The starting design was an antibody Fv that sat across the strands of its target, ubiquitin-related modifier 1 homolog, and reached onto the adjoining loops.

Target sequence: MKITIELSGGLEILFNKEAKHEVELADRTVISLKDLLVYIKDNLIKERPDLFIVDGTVRPGILVLVNDCDWELLGGLDHEVQDGDVVVFISTLHGG

Starting design: VH: QVQLVQSGAEVKKPGASVKVSCKASGYNFLIFLINWMRQAPGQGLEWMGWILPSRDVATYADKFQGRVTFTLDTSISTAYMELSRLRSDDTAVYYCARSTKSRHLGFYWGQGTLVTVSS VL: DVVMTQSPLSLPVTLGQPASISCRSSQSLVDSGGRNDLHWYLQKPGQSPQLLIYLASNRASGVPDRFSGSGSGTDFTLKISRVEAEDVGVYYCMQNFRLRPTFGQGTKLEIK

Structure prediction before any mutation:
Amino acid sequence: MKITIELSGGLEILFNKEAKHEVELADRTVISLKDLLVYIKDNLIKERPDLFIVDGTVRPGILVLVNDCDWELLGGLDHEVQDGDVVVFISTLHGG
Amino acid sequence: QVQLVQSGAEVKKPGASVKVSCKASGYNFLIFLINWMRQAPGQGLEWMGWILPSRDVATYADKFQGRVTFTLDTSISTAYMELSRLRSDDTAVYYCARSTKSRHLGFYWGQGTLVTVSS
Amino acid sequence: DVVMTQSPLSLPVTLGQPASISCRSSQSLVDSGGRNDLHWYLQKPGQSPQLLIYLASNRASGVPDRFSGSGSGTDFTLKISRVEAEDVGVYYCMQNFRLRPTFGQGTKLEIK
């Protein structure tokens, strides 16, 4: 499967200023947001993962949108991201 | 059917404020971003920002930061845009717009609200 | 933010003749699936903008097949094979990277 990760509100700094990441996961058709966060922590983030992920979820003040929908109303960490989805992470705190 | 219905045209003097409403129907109001855009006479479209109703969290375009405020009344599925310290170059048609379920299928648009700022 | 530049800004066309509109983005709009995240809108006089083309080349529902879109990366084209009177209006290209949409300046199509 292939999905797009977009980072905004200054979060891209943690990813060496790369605001767009293409993720390819062989032999899968879906991934939970929980497992996607693990993937991002282990493979994409370059520094200070504590500013993005805390206690297995996004740091407070980070919005997660799946195709422009609030992840919390889609099932949060249990939501299954589909092939071709765009997942946007936005820091909403000042400076973001 | 997704529908966005905006308040009527307004005439304002420089220095005043305007508040435009956008009533949504045909979907769960909380889930999707509401964008605000404007178009001055003879000019192109300009994005002003968006609000996420589920969180009451807004992002504003830099040009409007400090002059625009987005608010909600979720009990009536309505979003509001208030623009303060109006100038004559704020004369425009103001639109609310919701993204479709697919990132790529554009927007559902409100009908537009003409705001005229004149002495 | 991504800057969208349209050409021409004014397009007088004889009825029944072809028309072509160019759009250039300040950065690549291609995604991991090879899809170009570029969209075309038509704003007819007195109306809100209407989606014509999505993902550079796909016609929106109800759009006549005389409209076609092409291009990749930073360069995109909208074509009308035979302009009809109902095609009068302003055409915009648009992108929405990071949920911060930006539009081209618009191309005003008129019948001369």

Residues are numbered sequentially along each chain. Heavy-chain CDR-H1 and CDR-H2 covered the target's Leu63, Leu65 and Ile90 and the stretch from Cys69 to Leu73, while CDR-H3 reached target Asp68 and Glu6. Light-chain CDR-L1 and CDR-L3 lay around target Glu6, Lys20 and Glu22. All structures and binding outcomes here were predicted by computer, not measured.

## Heavy-chain Ser54Pro + Arg55Leu

Heavy-chain Ser54Pro + Arg55Leu ranked far lower than the starting baseline. Both CDR-H2 residues had engaged target Asp70, the serine by a hydrogen bond and the arginine by a salt bridge. Neither new side chain could supply those bonds, and proline may have strained the loop. The mutant could not be placed reliably, and neither swap could be singled out.

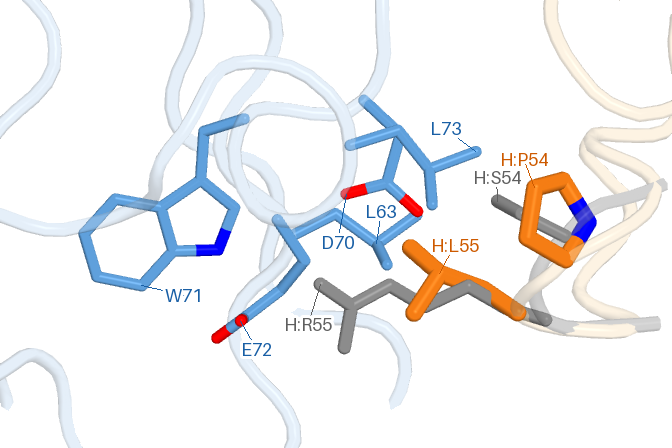
Heavy-chain Ser54Pro + Arg55Leu is overlaid on the baseline pose, with old side chains gray, new ones orange, and target residues including Leu63, Asp70 and Glu72 blue. These views use one predicted model apiece and draw its polar contacts as dashes; a bond that most other predictions lack is treated as absent in the text.

## Light-chain Ser32Asp

Light-chain Ser32Asp was predicted to diminish binding. This CDR-L1 serine had rested against target Glu22, so aspartate probably brought two negative charges together, although no dependable structure emerged to confirm it.

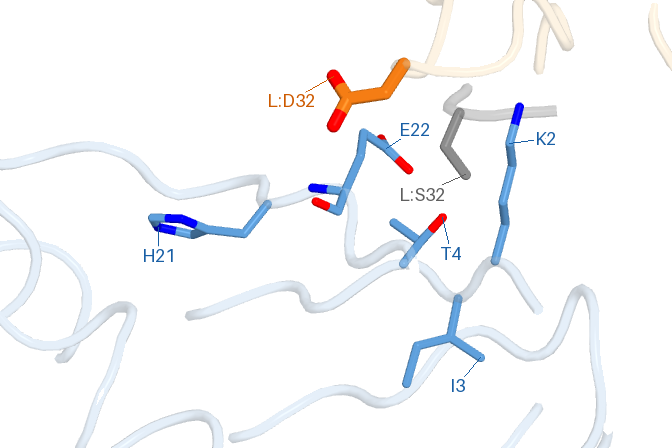
Light-chain Ser32Asp is overlaid on the baseline pose near target Thr4, His21 and Glu22.

## Heavy-chain Val57Leu + Arg103Gln

Heavy-chain Val57Leu + Arg103Gln underperformed badly in silico, and its placement was uncertain. The valine had only grazed target Leu63 and Thr92, whereas the CDR-H3 arginine had formed a salt bridge with target Glu6 and leaned on Val86. Losing that charge seemed the likelier cause, but the swaps were not separated.

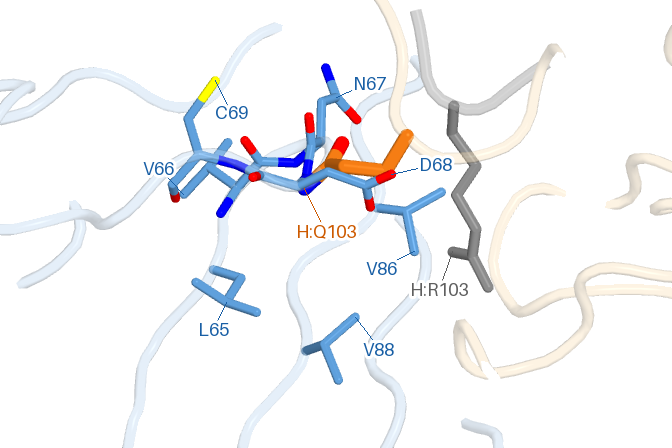
Heavy-chain Arg103Gln is overlaid on the baseline pose near target Asp68, Val86 and Val88.

## Heavy-chain Arg103Tyr

Heavy-chain Arg103Tyr ranked lower and yielded no trustworthy pose. Tyrosine offered bulk for target Val86 but no positive charge for Glu6, suggesting that the arginine's salt bridge mattered.

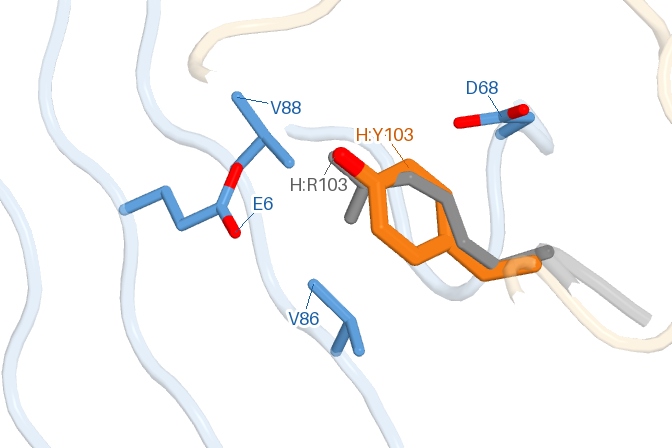
Heavy-chain Arg103Tyr is shown with target Glu6, Asp68, Val86 and Val88.

## Light-chain Arg98Leu

Light-chain Arg98Leu was predicted to boost binding and became the baseline. The CDR-L3 arginine had made a salt bridge to target Glu12 and a hydrogen bond to the backbone of Leu7. Leucine gave these up, kept the backbone hydrogen bond to target Glu6 and the contact with Ser8, and added packing against Glu6. A compact nonpolar side chain may have fitted here better than a long, flexible one.

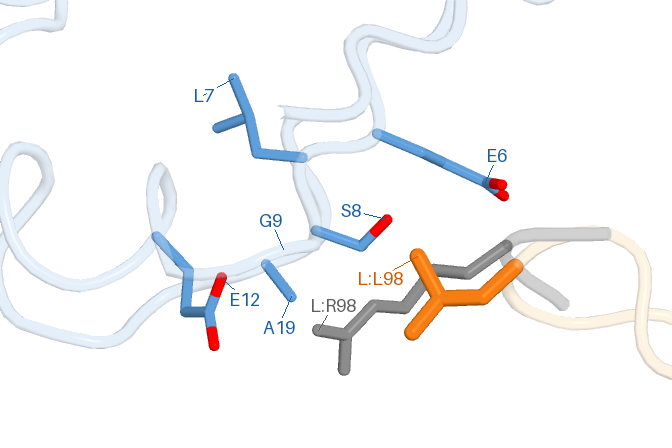
Light-chain Arg98Leu is shown with target Glu6, Leu7, Ser8 and Glu12.

## Heavy-chain Ser54Asn + light-chain Phe97His + Leu98Ser

Heavy-chain Ser54Asn + light-chain Phe97His + Leu98Ser ranked far below the new baseline. The heavy-chain serine had hydrogen-bonded to target Asp70, while the light-chain pair had covered target Glu6, Ser8, Ala19 and Lys20. More polar replacements may have weakened that packing, but without a reliable structure the cause stayed open.

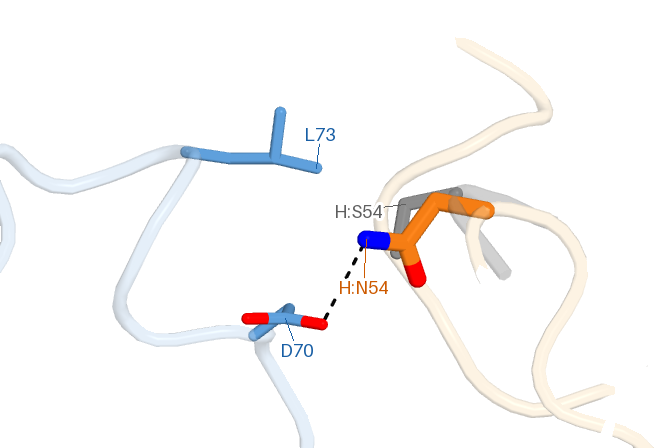
Heavy-chain Ser54Asn is shown with target Asp70 and Leu73.

## Heavy-chain Ile31Val

Heavy-chain Ile31Val underperformed in silico. Like isoleucine, valine touched target Cys69 and Leu73 and made a backbone-to-backbone hydrogen bond with Asp70. The contacts therefore did not explain the drop, though the shorter side chain may have filled the space less well.

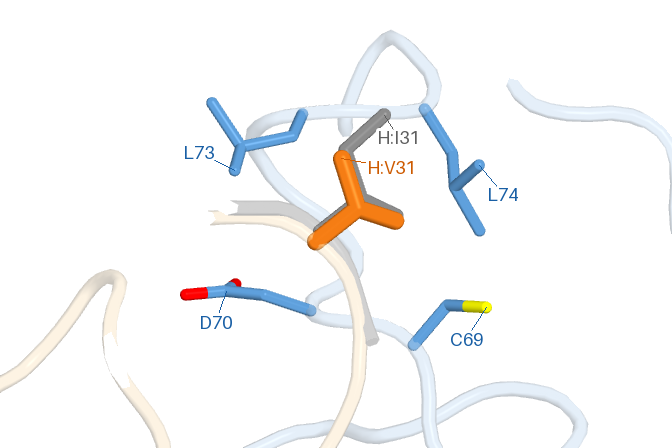
Heavy-chain Ile31Val is shown with target Cys69, Asp70 and Leu73.

## Heavy-chain Leu33Ile + Asp56Gly

Heavy-chain Leu33Ile + Asp56Gly outperformed the baseline in silico, and both swaps were carried forward. Isoleucine preserved leucine's packing against target Leu65 and Asp68 and its backbone hydrogen bond with Asp68. Nearby, heavy-chain Phe32 took over from Ser99 in packing against that aspartate. Heavy-chain position 56 had no lasting target contact before or after. The β-branched isoleucine may have adjusted CDR-H1, or glycine may have relaxed CDR-H2 and removed a charge unsuited to an acidic target.

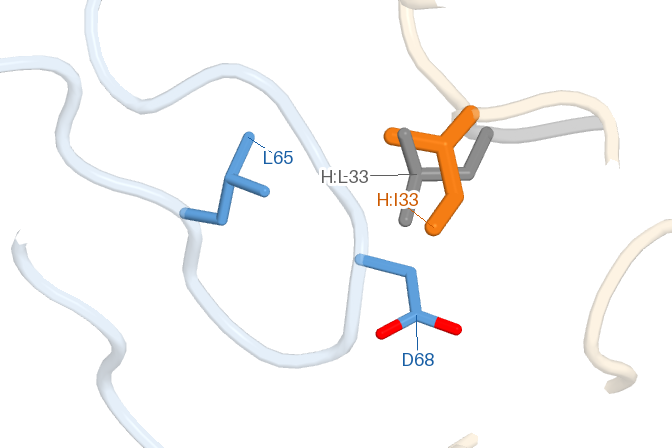
Heavy-chain Leu33Ile is shown with target Leu65 and Asp68.

## Heavy-chain Leu52Phe + light-chain Asp37Glu

Heavy-chain Leu52Phe + light-chain Asp37Glu was predicted to diminish binding sharply. The leucine had nestled among target Leu63, Leu65 and Asp70, and the aspartate had paired with target Lys20 while lying close to Glu6. Both swaps kept the general chemistry but added size, so crowding was plausible, though the mutant's pose remained unresolved.

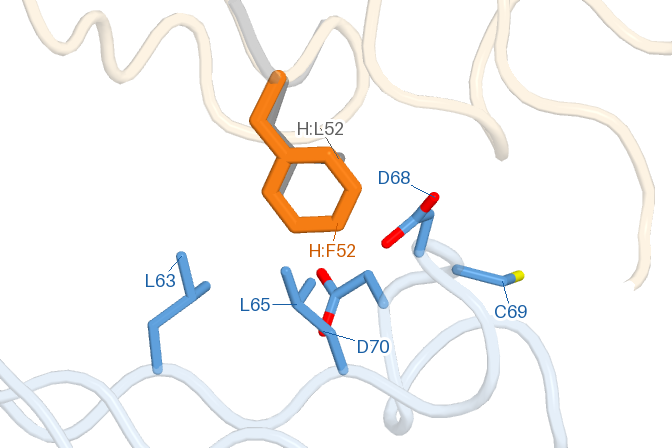
Heavy-chain Leu52Phe is shown with target Leu63, Leu65 and Asp70.

## Heavy-chain Trp50Met + light-chain Leu29Tyr + Leu98Phe

Heavy-chain Trp50Met + light-chain Leu29Tyr + Leu98Phe ranked much lower. Methionine only brushed target Ile90, where tryptophan's broad ring had rested, and light-chain position 29 stayed peripheral. Light-chain Phe98 kept its backbone bond but lay against target Ala19 instead of Ser8, while its neighbour Phe97 lost target Glu6. New packing by heavy-chain Arg103 against target Asp68 and light-chain Leu99 against target Ile90 apparently did not compensate.

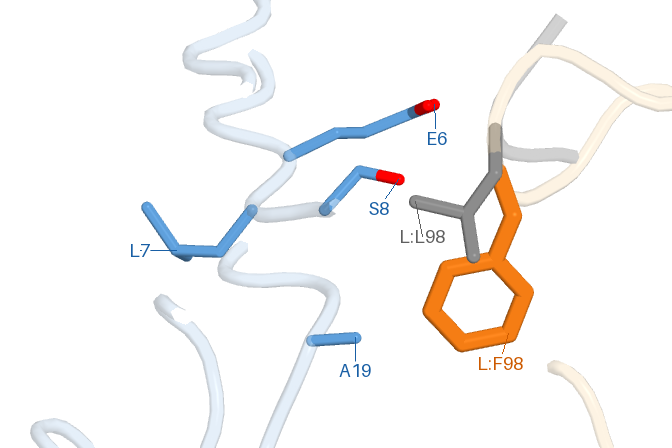
Light-chain Leu98Phe is shown with target Glu6, Ser8 and Ala19.

## Light-chain Leu98Gly

Light-chain Leu98Gly underperformed by a wide margin in silico. The antibody adopted a different pose, in which this position left target Glu6 and Ser8 and merely skimmed Asp70, Glu72 and Leu73. Removing the side chain and loosening the backbone probably cost CDR-L3 an anchor.

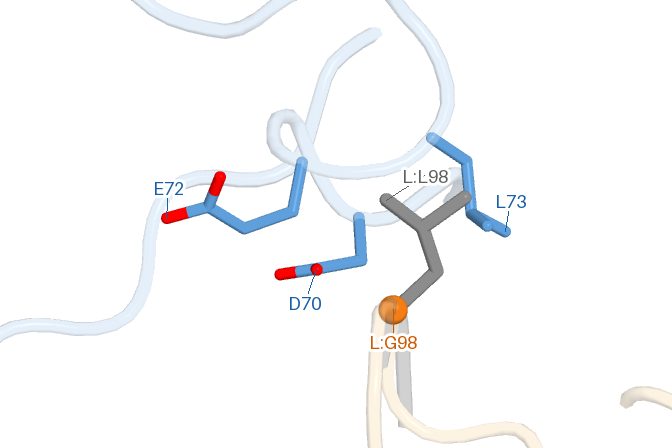
Light-chain Leu98Gly is shown near target Asp70, Glu72 and Leu73, with the old binder overlaid on the new pose.

## Heavy-chain Ile33Asn + Ser54Tyr + light-chain Arg35Thr

Heavy-chain Ile33Asn + Ser54Tyr + light-chain Arg35Thr ranked far lower, with no convincing placement. Asparagine put a polar group where isoleucine had met target Leu65, and tyrosine added bulk where serine had bonded to target Asp70. Threonine replaced an arginine that had hydrogen-bonded to target Thr4 and paired with Glu22. Any of these could have contributed.

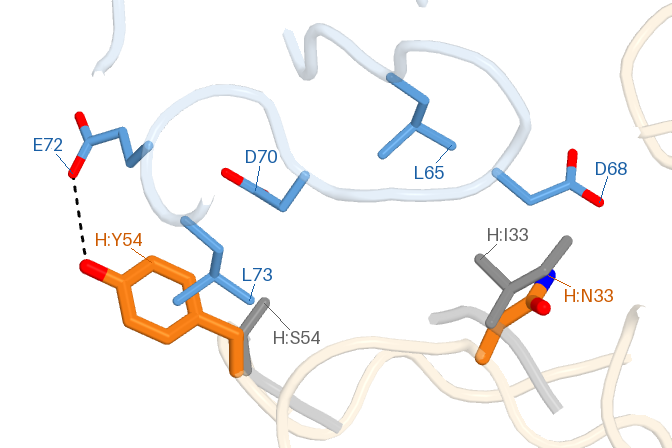
Heavy-chain Ile33Asn + Ser54Tyr is shown with target Leu65, Asp68, Asp70 and Leu73.

## Light-chain Asp37Gly + Leu99Glu

Light-chain Asp37Gly + Leu99Glu was predicted to diminish binding greatly. Glycine lost the salt bridge to target Lys20, and glutamate abandoned leucine's contact with target Val88, a nonpolar surface presumably unsuited to a charge. Other packing shifted too, with light-chain Asp31 losing target Lys20 and light-chain Phe97 losing target Glu6.

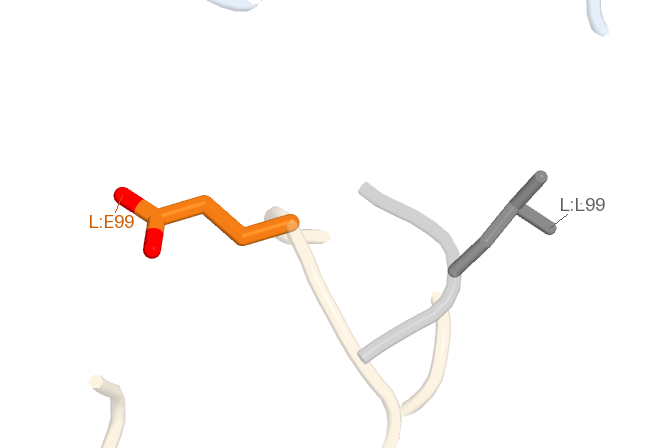
Light-chain Leu99Glu is shown with the old binder overlaid on the new pose and no target residue near enough to draw.

## Heavy-chain Ser99Arg + light-chain Arg35Lys + Asp37Glu

Heavy-chain Ser99Arg + light-chain Arg35Lys + Asp37Glu strongly underperformed in silico. The new arginine turned serine's hydrogen bond with target Asp68 into a salt bridge. However, light-chain Lys35 no longer held target Thr4 or Glu22, light-chain Glu37 scarcely reached target Lys20, and heavy-chain Arg55 lost its bridge to target Glu72. The broken charge pairs may have outweighed the new one.

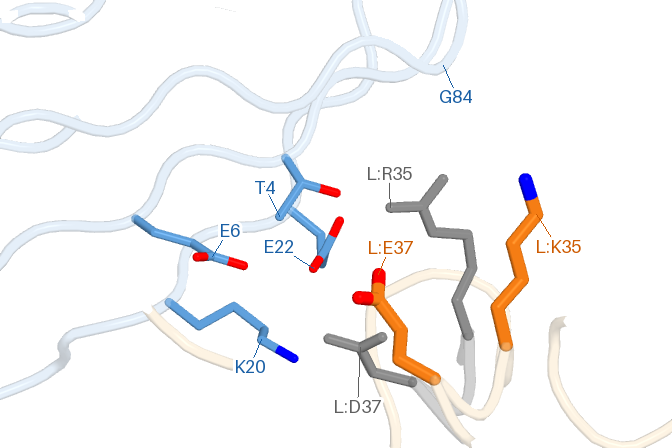
Light-chain Arg35Lys + Asp37Glu is shown with target Thr4, Glu6, Lys20 and Glu22.

## Heavy-chain Leu52Trp + light-chain Leu29Met + Asp31Tyr

Heavy-chain Leu52Trp + light-chain Leu29Met + Asp31Tyr ranked far below the baseline. Tryptophan kept leucine's partners and added a hydrogen bond to target Asp70. Tyrosine stayed against target Lys20 while removing a negative charge near Glu22, and methionine lost only a glancing touch. These changes did little to explain the result. Elsewhere, heavy-chain Ser54 and light-chain Phe97 lost packing against target Asp70 and Glu6 respectively, hinting that added bulk had disturbed the fit.

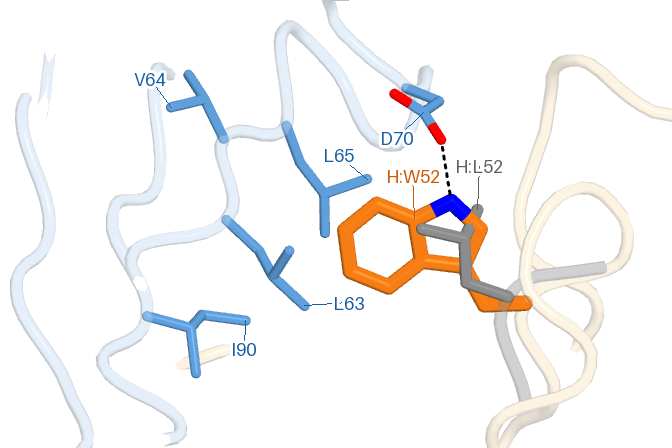
Heavy-chain Leu52Trp is shown with target Leu63, Leu65, Asp70 and Ile90.

## Heavy-chain Arg55Leu + light-chain Arg35Lys + Phe97Trp

Heavy-chain Arg55Leu + light-chain Arg35Lys + Phe97Trp ranked higher and became the baseline. Lysine kept the bonds to target Thr4 and Glu22 and added packing against Glu22. Leucine gave up salt bridges to target Asp70 and Glu72 and only grazed the surface. Tryptophan retained target Lys20 but not Glu6 or Ala19, and light-chain Leu98 lost its backbone bond to target Glu6.

These contacts did not readily explain the gain, and no single swap could be credited. Heavy-chain Arg55Leu was at least tolerated here, which cast suspicion on its earlier partner, Ser54Pro.

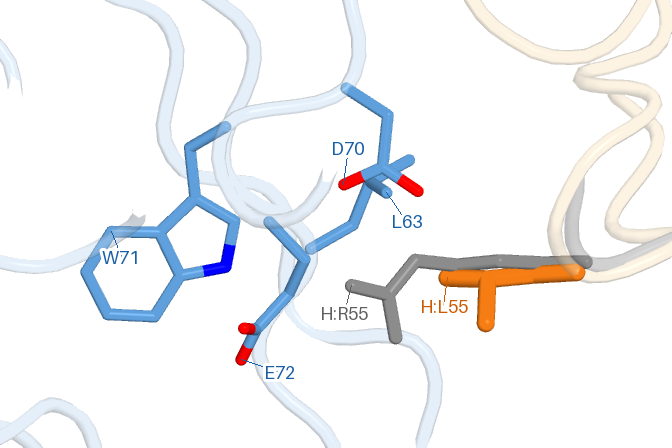
Heavy-chain Arg55Leu is shown with target Leu63, Asp70, Trp71 and Glu72.

## The resulting design

That last mutant was the best overall and ranked far higher than the start. It carried heavy-chain Leu33Ile + Arg55Leu + Asp56Gly and light-chain Arg35Lys + Phe97Trp + Arg98Leu, and its interface was predicted with confidence.

Final design: VH: QVQLVQSGAEVKKPGASVKVSCKASGYNFLIFIINWMRQAPGQGLEWMGWILPSLGVATYADKFQGRVTFTLDTSISTAYMELSRLRSDDTAVYYCARSTKSRHLGFYWGQGTLVTVSS VL: DVVMTQSPLSLPVTLGQPASISCRSSQSLVDSGGKNDLHWYLQKPGQSPQLLIYLASNRASGVPDRFSGSGSGTDFTLKISRVEAEDVGVYYCMQNWLLRPTFGQGTKLEIK

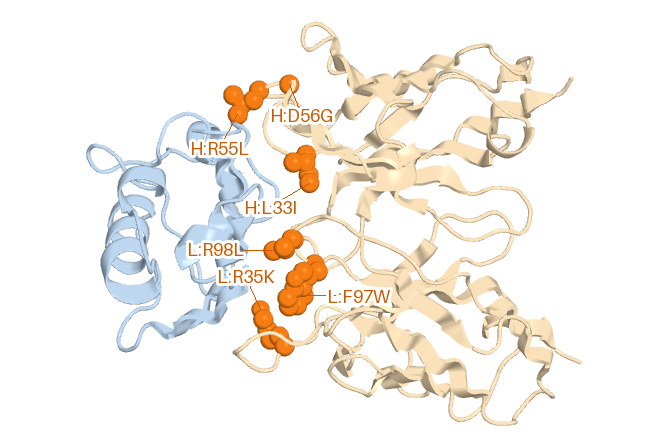
The final complex is shown with the target pale blue, the binder pale orange, and side chains that differ from the start as orange spheres.

## What the target wants from a binder

On the heavy chain, the predictions favored nonpolar packing edged by small hydrogen-bonding side chains. Ile31 lay against target Cys69 and Leu73, where valine did less well, and heavy-chain Ile33, Trp50 and Leu52 covered target Leu63, Leu65 and Ile90. Heavy-chain Ser54 and Ser99 bonded to target Asp70 and Asp68, as did the CDR-H1 backbone, while heavy-chain Arg103 supplied a positive charge for target Glu6.

On the light chain, they favored a basic residue at 35 for target Glu22, aspartate at 37 and an aromatic ring at 97 for target Lys20, and leucines at 98 and 99 for target Glu6 and Val88.

Single swaps argued against an acid at light-chain 32, glycine at light-chain 98 and an uncharged tyrosine at heavy-chain 103. Less directly, combined swaps argued against aromatics at heavy-chain 52, replacing heavy-chain Ser54 or light-chain Asp37, and putting polar groups against target Leu65 or Val88. Overall, the predictions appeared to favor a close fit and well-placed charges over extra bulk or simply more salt bridges.